# Side-chain replacements in a minibinder against a tail assembly chaperone

An asparagine flanked by small alanines marked the site on the target, a tail assembly chaperone. Around it lay a largely helical surface rich in lysine and arginine, which a 66-residue minibinder faced with its fourth helix and the preceding loop. Every structure and outcome described here was computed, and none was measured.

Target sequence: MTTETPNEALDLDAWLDGAHRAERSVTLYARADLLADIDQLEAKLRQVVEVPDEDRSYADGPAGADIQQDIDDLYVKLDASKLVVRVTSLEDTEYNEIVEQTKKDLKDEANAAAKKARDEAREKCRRLEITAANDVNAFIRPAANAAAEAVIEREVSIRTIAAATVSPKMSVEQVRKLYSKIGDAQVALLSQAYSRASLEAPQVTVPKSSKPSQAGTGTTSS

Starting binder sequence: SLSEEEKEFLKNYDEELVEIYIKYKESGDIEQFKEDIKELFKDSDKFWEYEDILDEFIDFMDEIRR

This is the structural model for those sequences.
């Protein structure tokens, strides 16, 4: 059993065999719409006359207690709708293969998006009386590029997340549905978790004994 | 061969595009010209740009006829 040997000359191969890429987690909520309901009820709660007694909560009146219960119930529903997604990074070759395959798969869609954007921008050139060929081209090229790139980049993001997700395992189709359901803000959180797994160096904090030092923050608490 | 106007226009383009243009001048086949340009860009990072290039060439060709 190699684990019983006193071998201090270990060994890069064993370290490499046990190494794993960094992972990051993000919590997503299927019912983030409930946050608006919570905000509305909290605003109502603030309008209820405050209780001057320090021993009572700000919601102790009969109407305030009912509002607080509704808020609490909504938080239960919100929490029940959570999904914790754990992602890792992809190697550059894996990512590049996704990009290349996406470009093949969506060639017609990207071309159509670029053409539509070009046609709209060319019509805008006519309305703005932009007529010199170089000026027309300088106006329409960025619009066409942005439209085509948006088509490709959205699908690359979907396929990248599907490939990079450690848990829960999701197919490309499931990630596409997720993107359509949870809104751009939560999609951004997921993309950010992937970016952190890919680009941020691990930050390891080792606890130190409590002493007054130049560390300066949270110095005596644990 | 190529006029001075054509040389000035074409200096901004890669040799493959110049060859496609010359082929079109000889054939007059606009559909083959479009397909040749599209095919040139098929593996490009920004493959959709072939239509922008095509428009630039068509605009130039219309201009020199006037």
């Amino acid at each position: 059993m190699t684990t019983e040997t006193p071998n201090e000359a270990l060994d890069l191969d064993a370290w490499l065999d046990g190494a794993h890429r960094a992972e990051r987690s993000v919590t997503l909520y299927a019912r983030a719409d409930l946050l608006a309901d919570i905000d509305q009820l909290e605003a109502k709660l603030r309008q209820v006359v405050e209780v001057p007694d320090e021993d009572r909560s700000y919601a102790d009146g009969p109407a305030g207690a009912d509002i607080q219960q509704d808020i609490d119930d909504l938080y239960v529903k919100l929490d029940a709708s959570k999904l914790v997604v754990r992602v890792t990074s992809l190697e550059d070759t894996e990512y590049n293969e996704i990009v290349e395959q996406t470009k093949k798969d969506l060639k017609d869609e990207a071309n159509a998006a670029a053409k539509k954007a070009r046609d709209e921008a060319r019509e805008k050139c006519r309305r703005l009386e932009i007529t010199a060929a170089n000026d027309v081209n300088a106006f329409i090229r960025p619009a066409a590029n942005a439209a085509a790139e948006a088509v490709i980049e959205r699908e690359v993001s979907i396929r990248t997340i599907a490939a990079a997700t450690v848990s829960p395992k999701m197919s490309v189709e499931q990630v596409r549905k997720l993107y359509s359901k949870i809104g751009d803000a939560q999609v951004a959180l997921l993309s950010q978790a992937y970016s952190r797994a890919s680009l941020e160096a691990p930050q390891v904090t080792v606890p130190k004994s409590s002493k007054p030092s130049q560390a300066g923050t949270g110095t005596t608490s644990s | 061969s190529l006029s001075e106007e054509e040389k000035e226009f074409l200096k901004n383009y890669d040799e493959e595009l110049v060859e496609i243009y010359i082929k079109y001048k000889e054939s007059g086949d606009i559909e083959q010209f479009k397909e040749d340009i599209k095919e040139l860009f098929k593996d490009s990072d920004k493959f959709w740009e072939y239509e922008d290039i095509l428009d630039e060439f068509i605009d130039f060709m219309d201009e020199i006829r006037r």

Each round made replacements in the baseline, the best binder up to that point, and was compared against it.

## Round 1: F47V and E63K

Together, F47V and E63K were expected to hurt binding. The binder's loop residue F47 had rested against target K103, K107, A110 and N111, while E63, in its fourth helix, had no stable partner. The variant could not be placed reliably on the target, so its contacts offered no explanation, and the starting design was retained.

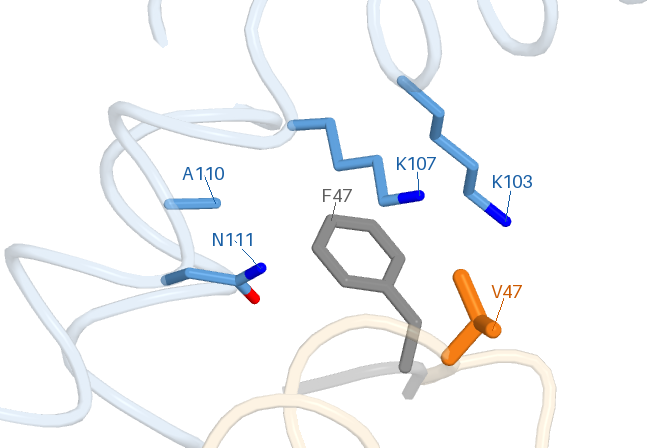
F47V beside target K103, K107, A110 and N111, with the old side chain gray, the new one orange and target residues blue. In every panel, a dashed line is a polar contact in that particular model; the discussion ignores those that don't recur across predictions.

## Round 2: D52Q and E63K

Pairing D52Q with E63K was expected to help greatly, and this variant became the baseline. In the fourth helix, D52 had formed a salt bridge with target R118 and leaned on R141, whereas the longer, neutral glutamine lay against both arginines. Binder K63 only grazed target T131, A132 and A133. Elsewhere, binder F47 reached target I152, although W48 lost its packing on target N145 and D55 its bridge to target R122. Glutamine may have fitted better along the arginine side chains, but neither replacement could be credited alone.

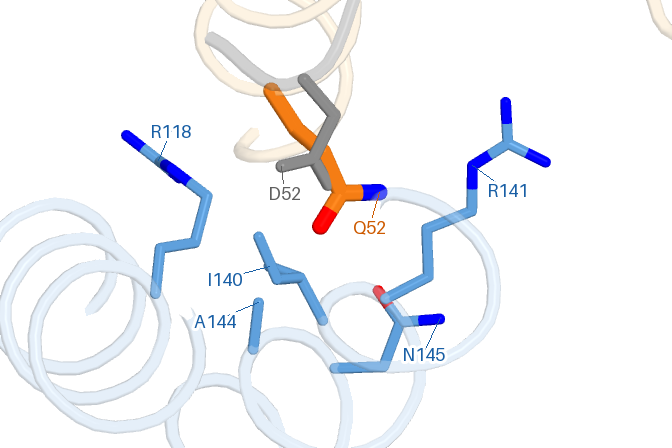
D52Q with target R118, I140, R141, A144 and N145.

## Round 3: W48I

W48I was expected to make little difference and was not kept. Near the start of the fourth helix, the tryptophan had covered target A114, A148 and E149 and hydrogen-bonded to N145. Isoleucine cannot make that bond, but it nestled against target N111, A114, N145 and A148. Binder D55 regained its bridge to target R122, while D45 lost a backbone hydrogen bond to target K103. These gains and losses may have roughly cancelled.

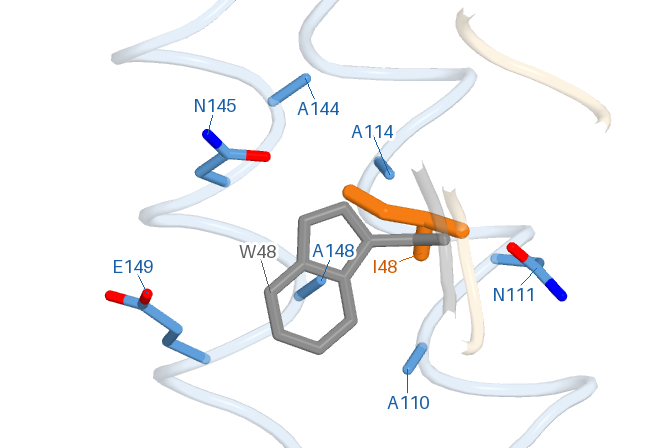
W48I among target N111, A114, N145, A148 and E149.

## Round 4: W48Y and D59F

The combination of W48Y and D59F was expected to hurt, leaving the baseline unchanged. Tyrosine lay against target N145, A148 and E149, but it lost A114 and hydrogen-bonded to E149 instead of N145. Further along the helix, F59 exchanged a salt bridge with target R122 for packing against R122 and V136. Either the smaller ring at 48 or the lost charge at 59 could have been responsible.

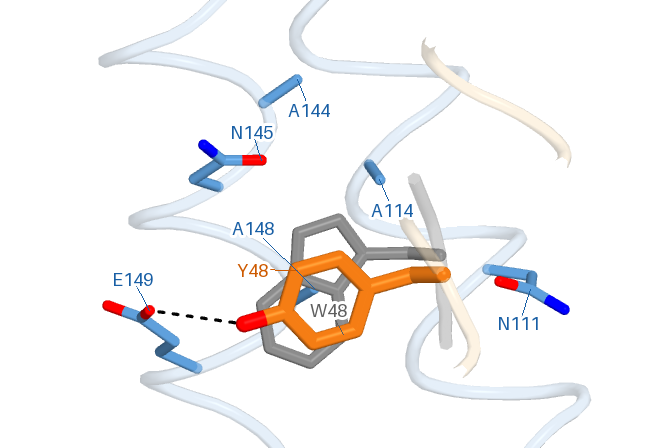
W48Y among target A114, N145, A148 and E149.

## Round 5: E51N and D59T

E51N with D59T was expected to help, and both were carried forward. Binder E51 had only brushed target N111 and R118, whereas the shorter asparagine hydrogen-bonded to N111. T59 gave up the aspartate's salt bridge and scarcely reached target R122, while binder D55 shifted its own bridge from target R118 to R122. Amides can both donate and accept hydrogen bonds, which plausibly made asparagine a good partner for N111, although its share of the gain was not isolated.

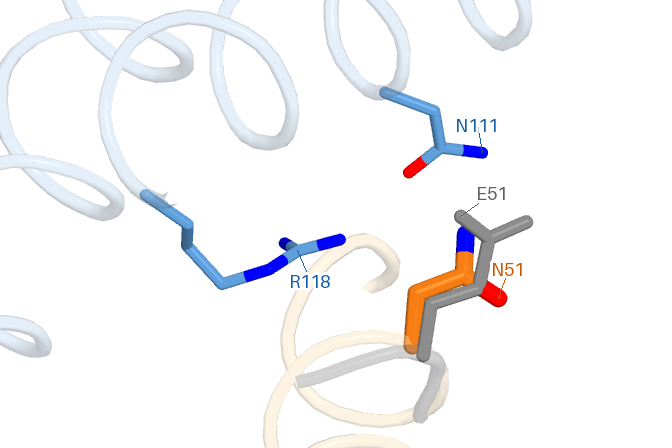
E51N beside target N111 and R118.

## Round 6: F47V and E56K

F47V and E56K together were expected to hurt severely and were discarded. Binder F47 had touched target K103, K107, A110, N111 and I152, while E56, in the fourth helix, had rested on target N137 and formed a salt bridge with R141. No dependable model of the new complex emerged. Lysine would bring a positive charge toward that arginine, making repulsion a reasonable suspect.

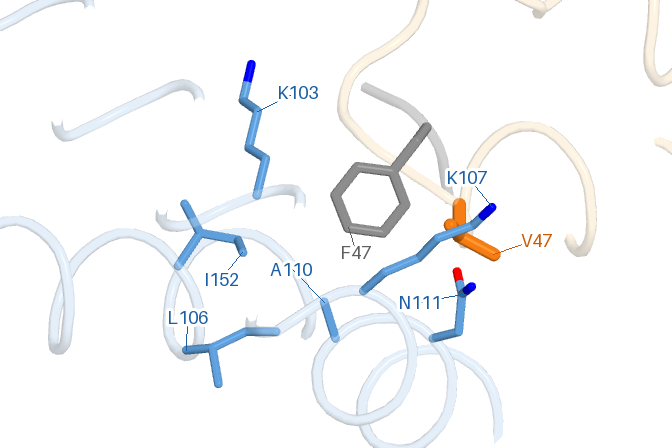
F47V, overlaid on the earlier design's pose, with target K103, K107, A110, N111 and I152.

## Round 7: F47V

On its own, F47V was expected to help, and it entered the baseline. Of the phenylalanine's partners, valine kept only target K103 and K107, whose long aliphatic stems can accommodate a small hydrophobic group. Binder W48 gained packing against target N111 and A114, and Q52 left the target arginines to hydrogen-bond with N145. The bridge from binder K46 to target E149 disappeared. The smaller side chain may have let the neighbouring tryptophan settle more closely.

This result pointed to E56K as the damaging replacement in round 6. It also suggested that the setback in round 1 depended on the surrounding sequence, since both of those replacements now belonged to the baseline.

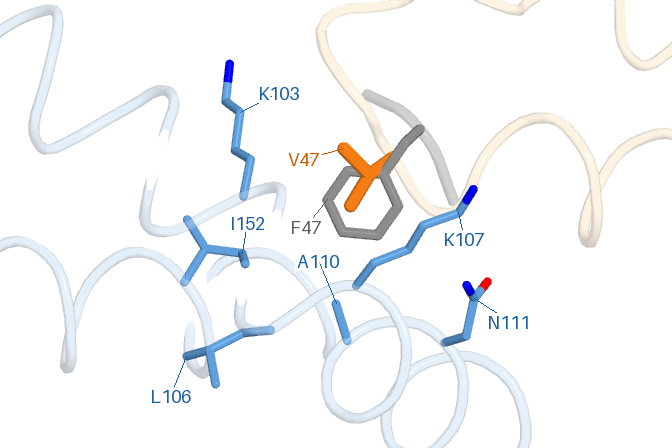
F47V with target K103, L106, K107, A110, N111 and I152.

## Round 8: I53Q and E56W

Introducing I53Q and E56W was expected to hurt greatly, so neither was kept. Binder I53 had made only glancing contact with target R141, the salt-bridge partner of binder E56, and the variant had no trustworthy placement. Tryptophan removed the complementary charge and added considerable bulk, although a polar residue at 53 might also have disturbed the binder's own packing.

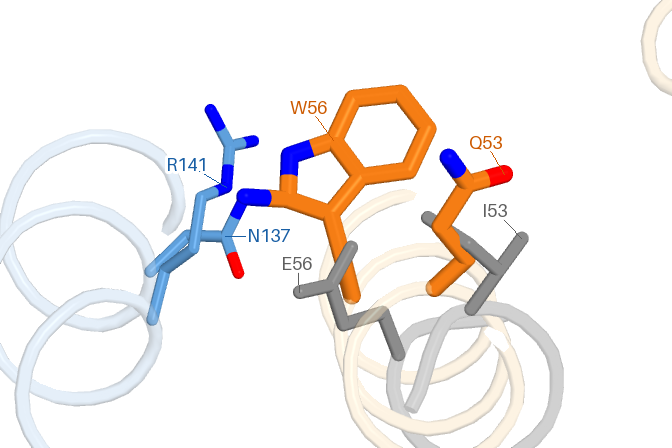
E56W and I53Q beside target N137 and R141.

## Round 9: E49L and Q52M

E49L with Q52M was expected to do substantial harm, and the baseline stood. Binder E49 had no persistent target contact, whereas Q52 had hydrogen-bonded to target N145. The new binding arrangement was too uncertain to interpret. Methionine lacks the amide that made this bond, but adding hydrophobic residues to a polar stretch of helix could have carried a separate cost.

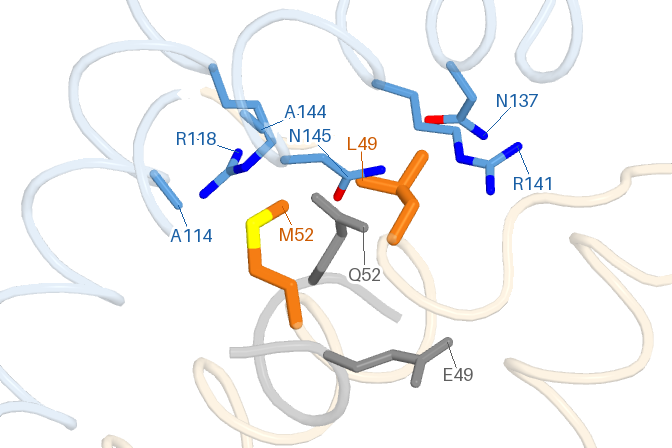
Q52M and E49L with target R118, R141, A144 and N145.

## Round 10: W48L and T59Y

W48L and T59Y were expected to hurt badly and were set aside. Leucine preserved packing against target N111, A114, N145 and A148, but lost E149 and the hydrogen bond to N145. Y59 leaned on target R122, which threonine had hardly reached. The hydrogen bonds from binder Q52 to target N145 and from binder D45 to target K103 also vanished. Since isoleucine at 48 had been tolerated with the same partners in an earlier baseline, loss of the indole alone was an incomplete explanation. Leucine's shape, the tyrosine or the altered background may have mattered.

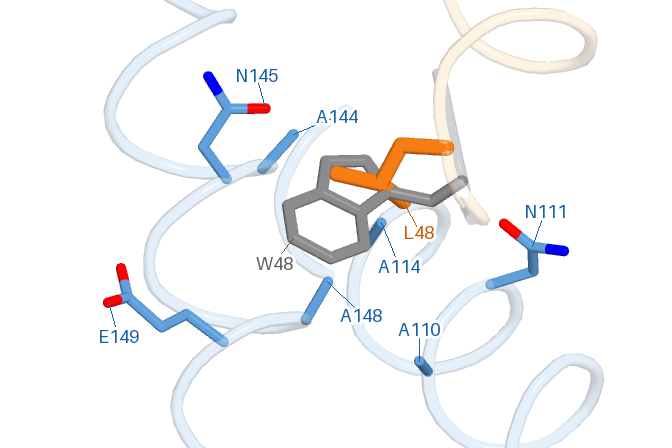
W48L among target N111, A114, N145, A148 and E149.

## Round 11: W48L and E56D

Combined with E56D, W48L was again expected to hurt greatly, and the variant was dropped. No reliable complex showed what became of the tryptophan's contacts around target N145 or the glutamate's with target N137 and R141. Aspartate keeps the negative charge but is one methylene shorter, so it may have reached R141 poorly. Its effect could not be separated from that of leucine.

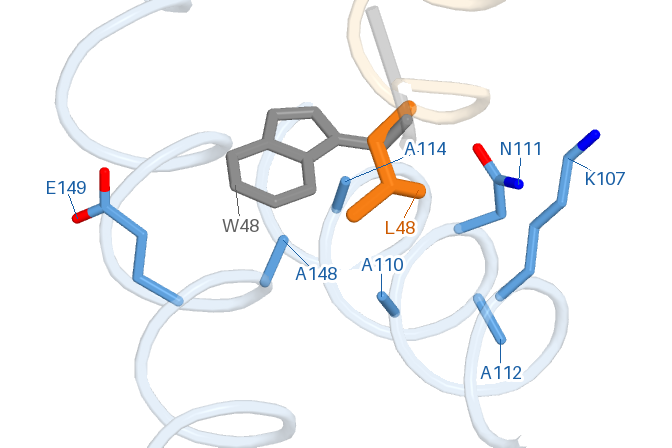
W48L, overlaid on the earlier design's pose, with target N111, A114, A148 and E149.

## Round 12: N12L

The single replacement N12L, in the binder's first helix, was expected to hurt severely and was rejected. Asparagine had skimmed target N134, and leucine packed against it, while binder W48 lost contact with target A114. These modest changes did not explain so large an effect.

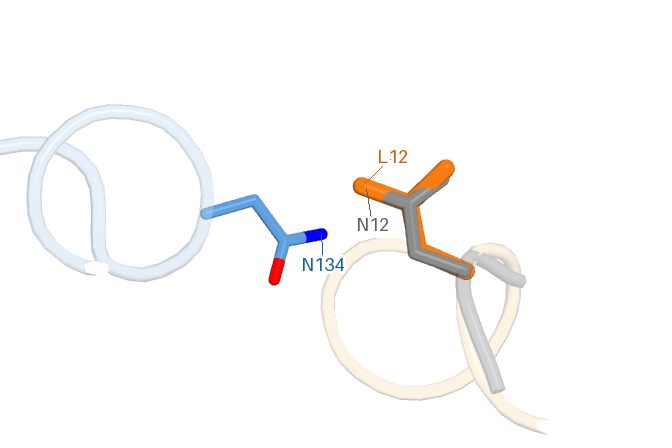
N12L beside target N134.

## Round 13: D45H and D55E

Considerable harm was expected from D45H with D55E, and neither was adopted. In the binder's loop, histidine preserved the backbone hydrogen bond to target K103. E55 kept the aspartate's salt bridges with target R118 and R122 and added packing on R118, but also approached the negatively charged D119. Binder Q52 lost its bond to target N145. The longer acid may have reached into a repulsive position, although histidine could also have contributed.

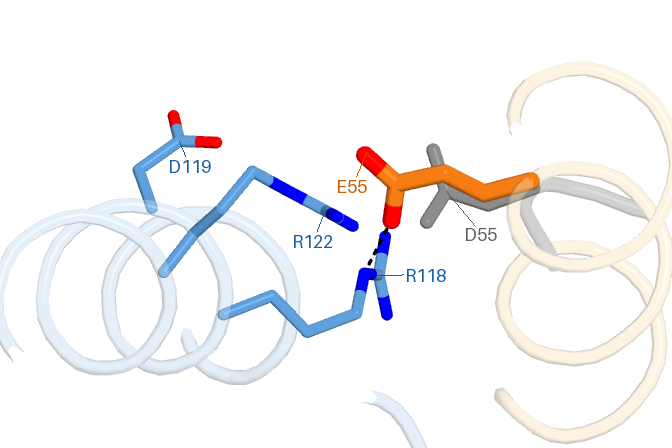
D55E with target R118, D119 and R122.

## Round 14: F9V and E56A

F9V and E56A were expected to hurt greatly, so the baseline remained. F9, in the binder's first helix, had covered target A133, while binder E56 had engaged target N137 and R141. The variant's position on the target was unresolved. Alanine could not sustain the salt bridge, and valine offered less hydrophobic surface than phenylalanine, so either truncation might have been costly.

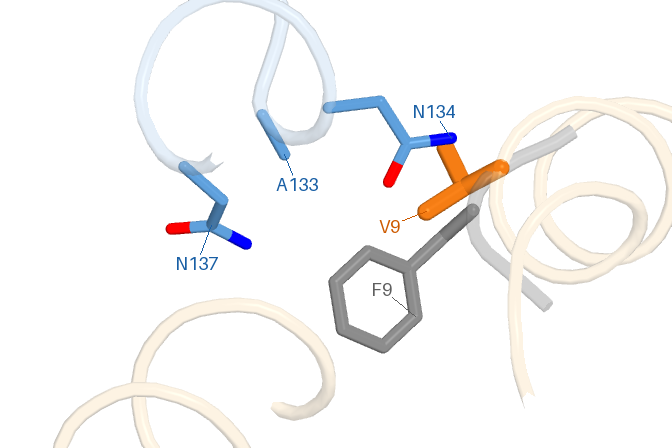
F9V, overlaid on the earlier design's pose, with target A133, N134 and N137.

## Round 15: D45E

D45E was expected to leave binding essentially unchanged and was not carried forward. Glutamate retained the loop's backbone hydrogen bond to target K103 and added a salt bridge to it, but also came near target E100. Attraction and repulsion may have offset one another.

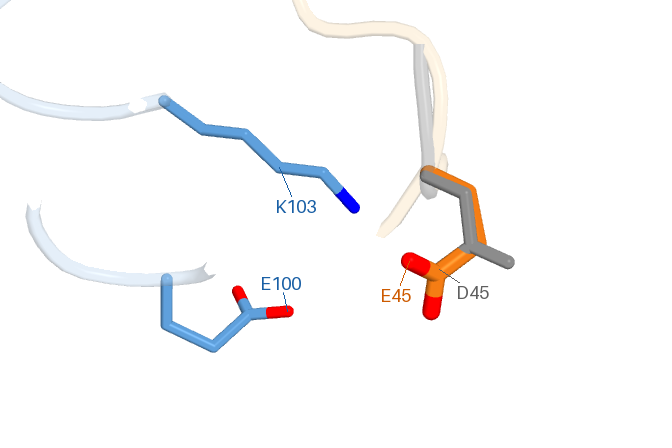
D45E beside target E100 and K103.

## Round 16: Q52T and E56G

Q52T with E56G was expected to hurt severely and was not retained. Threonine traded the hydrogen bond with target N145 for one with R118, and lay against R118 and R141. Glycine lost the bridge to target R141 and only grazed R122 and N137. The binder's loop also shifted its contacts, gaining salt bridges to target K103 and E149 but losing its backbone bond and valine packing at K103. The missing acid at 56 was a plausible cause, as was glycine's tendency to destabilise helices, but threonine could not be excluded.

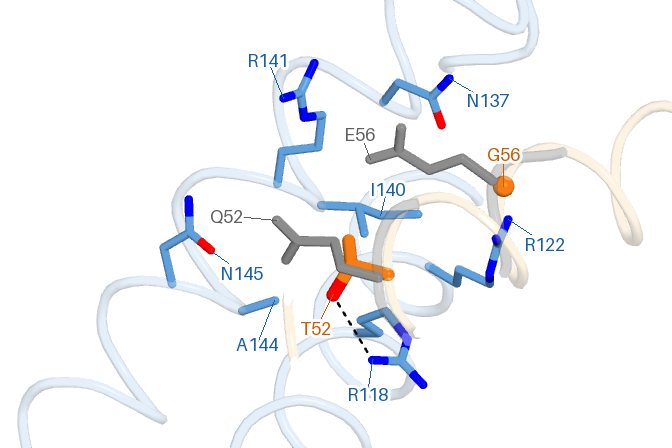
Q52T and E56G with target R118, R122, N137, R141 and N145.

## The design with F47V, E51N, D52Q, D59T and E63K

The best design overall was the baseline established in round 7. Its interface was modelled with confidence, and its replacements together were expected to help binding greatly relative to the start.

Final binder sequence: SLSEEEKEFLKNYDEELVEIYIKYKESGDIEQFKEDIKELFKDSDKVWEYNQILDEFITFMDKIRR

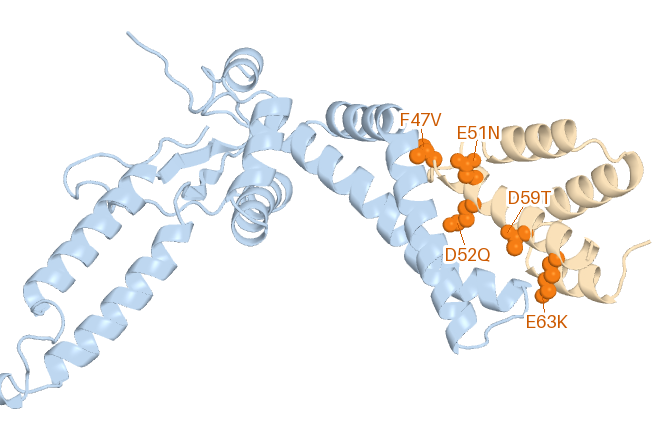
The whole final complex, with the target pale blue, the binder pale orange and the side chains that differ from the start as orange spheres.

The predictions favored a binder whose fourth helix combined well-placed acids with neutral amides. Binder D55 paired with target R118 and R122, and binder E56 with target R141, while the amides at 51 and 52 hydrogen-bonded to target N111 and N145, respectively. Negative charge was not needed throughout, since the favorable pairs of replacements removed acids at 51, 52, 59 and 63.

Position 48 suited a hydrophobic side chain over target A114 and A148, with tryptophan also bonding to N145 and isoleucine performing comparably in an earlier baseline. Once the helix had been revised, the predictions preferred a compact valine at 47, near the backbone bond from binder D45 to target K103. At the other end of the site, binder E8, F9, Y13 and K63 met target N134, A133, N137 and T131, respectively.

The clearest things to avoid were leucine at binder position 12 and lysine at 56. Every variant that replaced E56 was predicted to bind far worse, although each carried a second replacement. With the same reservation, the predictions argued against leucine or tyrosine at 48, methionine or threonine at 52, a longer acid at 55 and an aromatic ring at 59.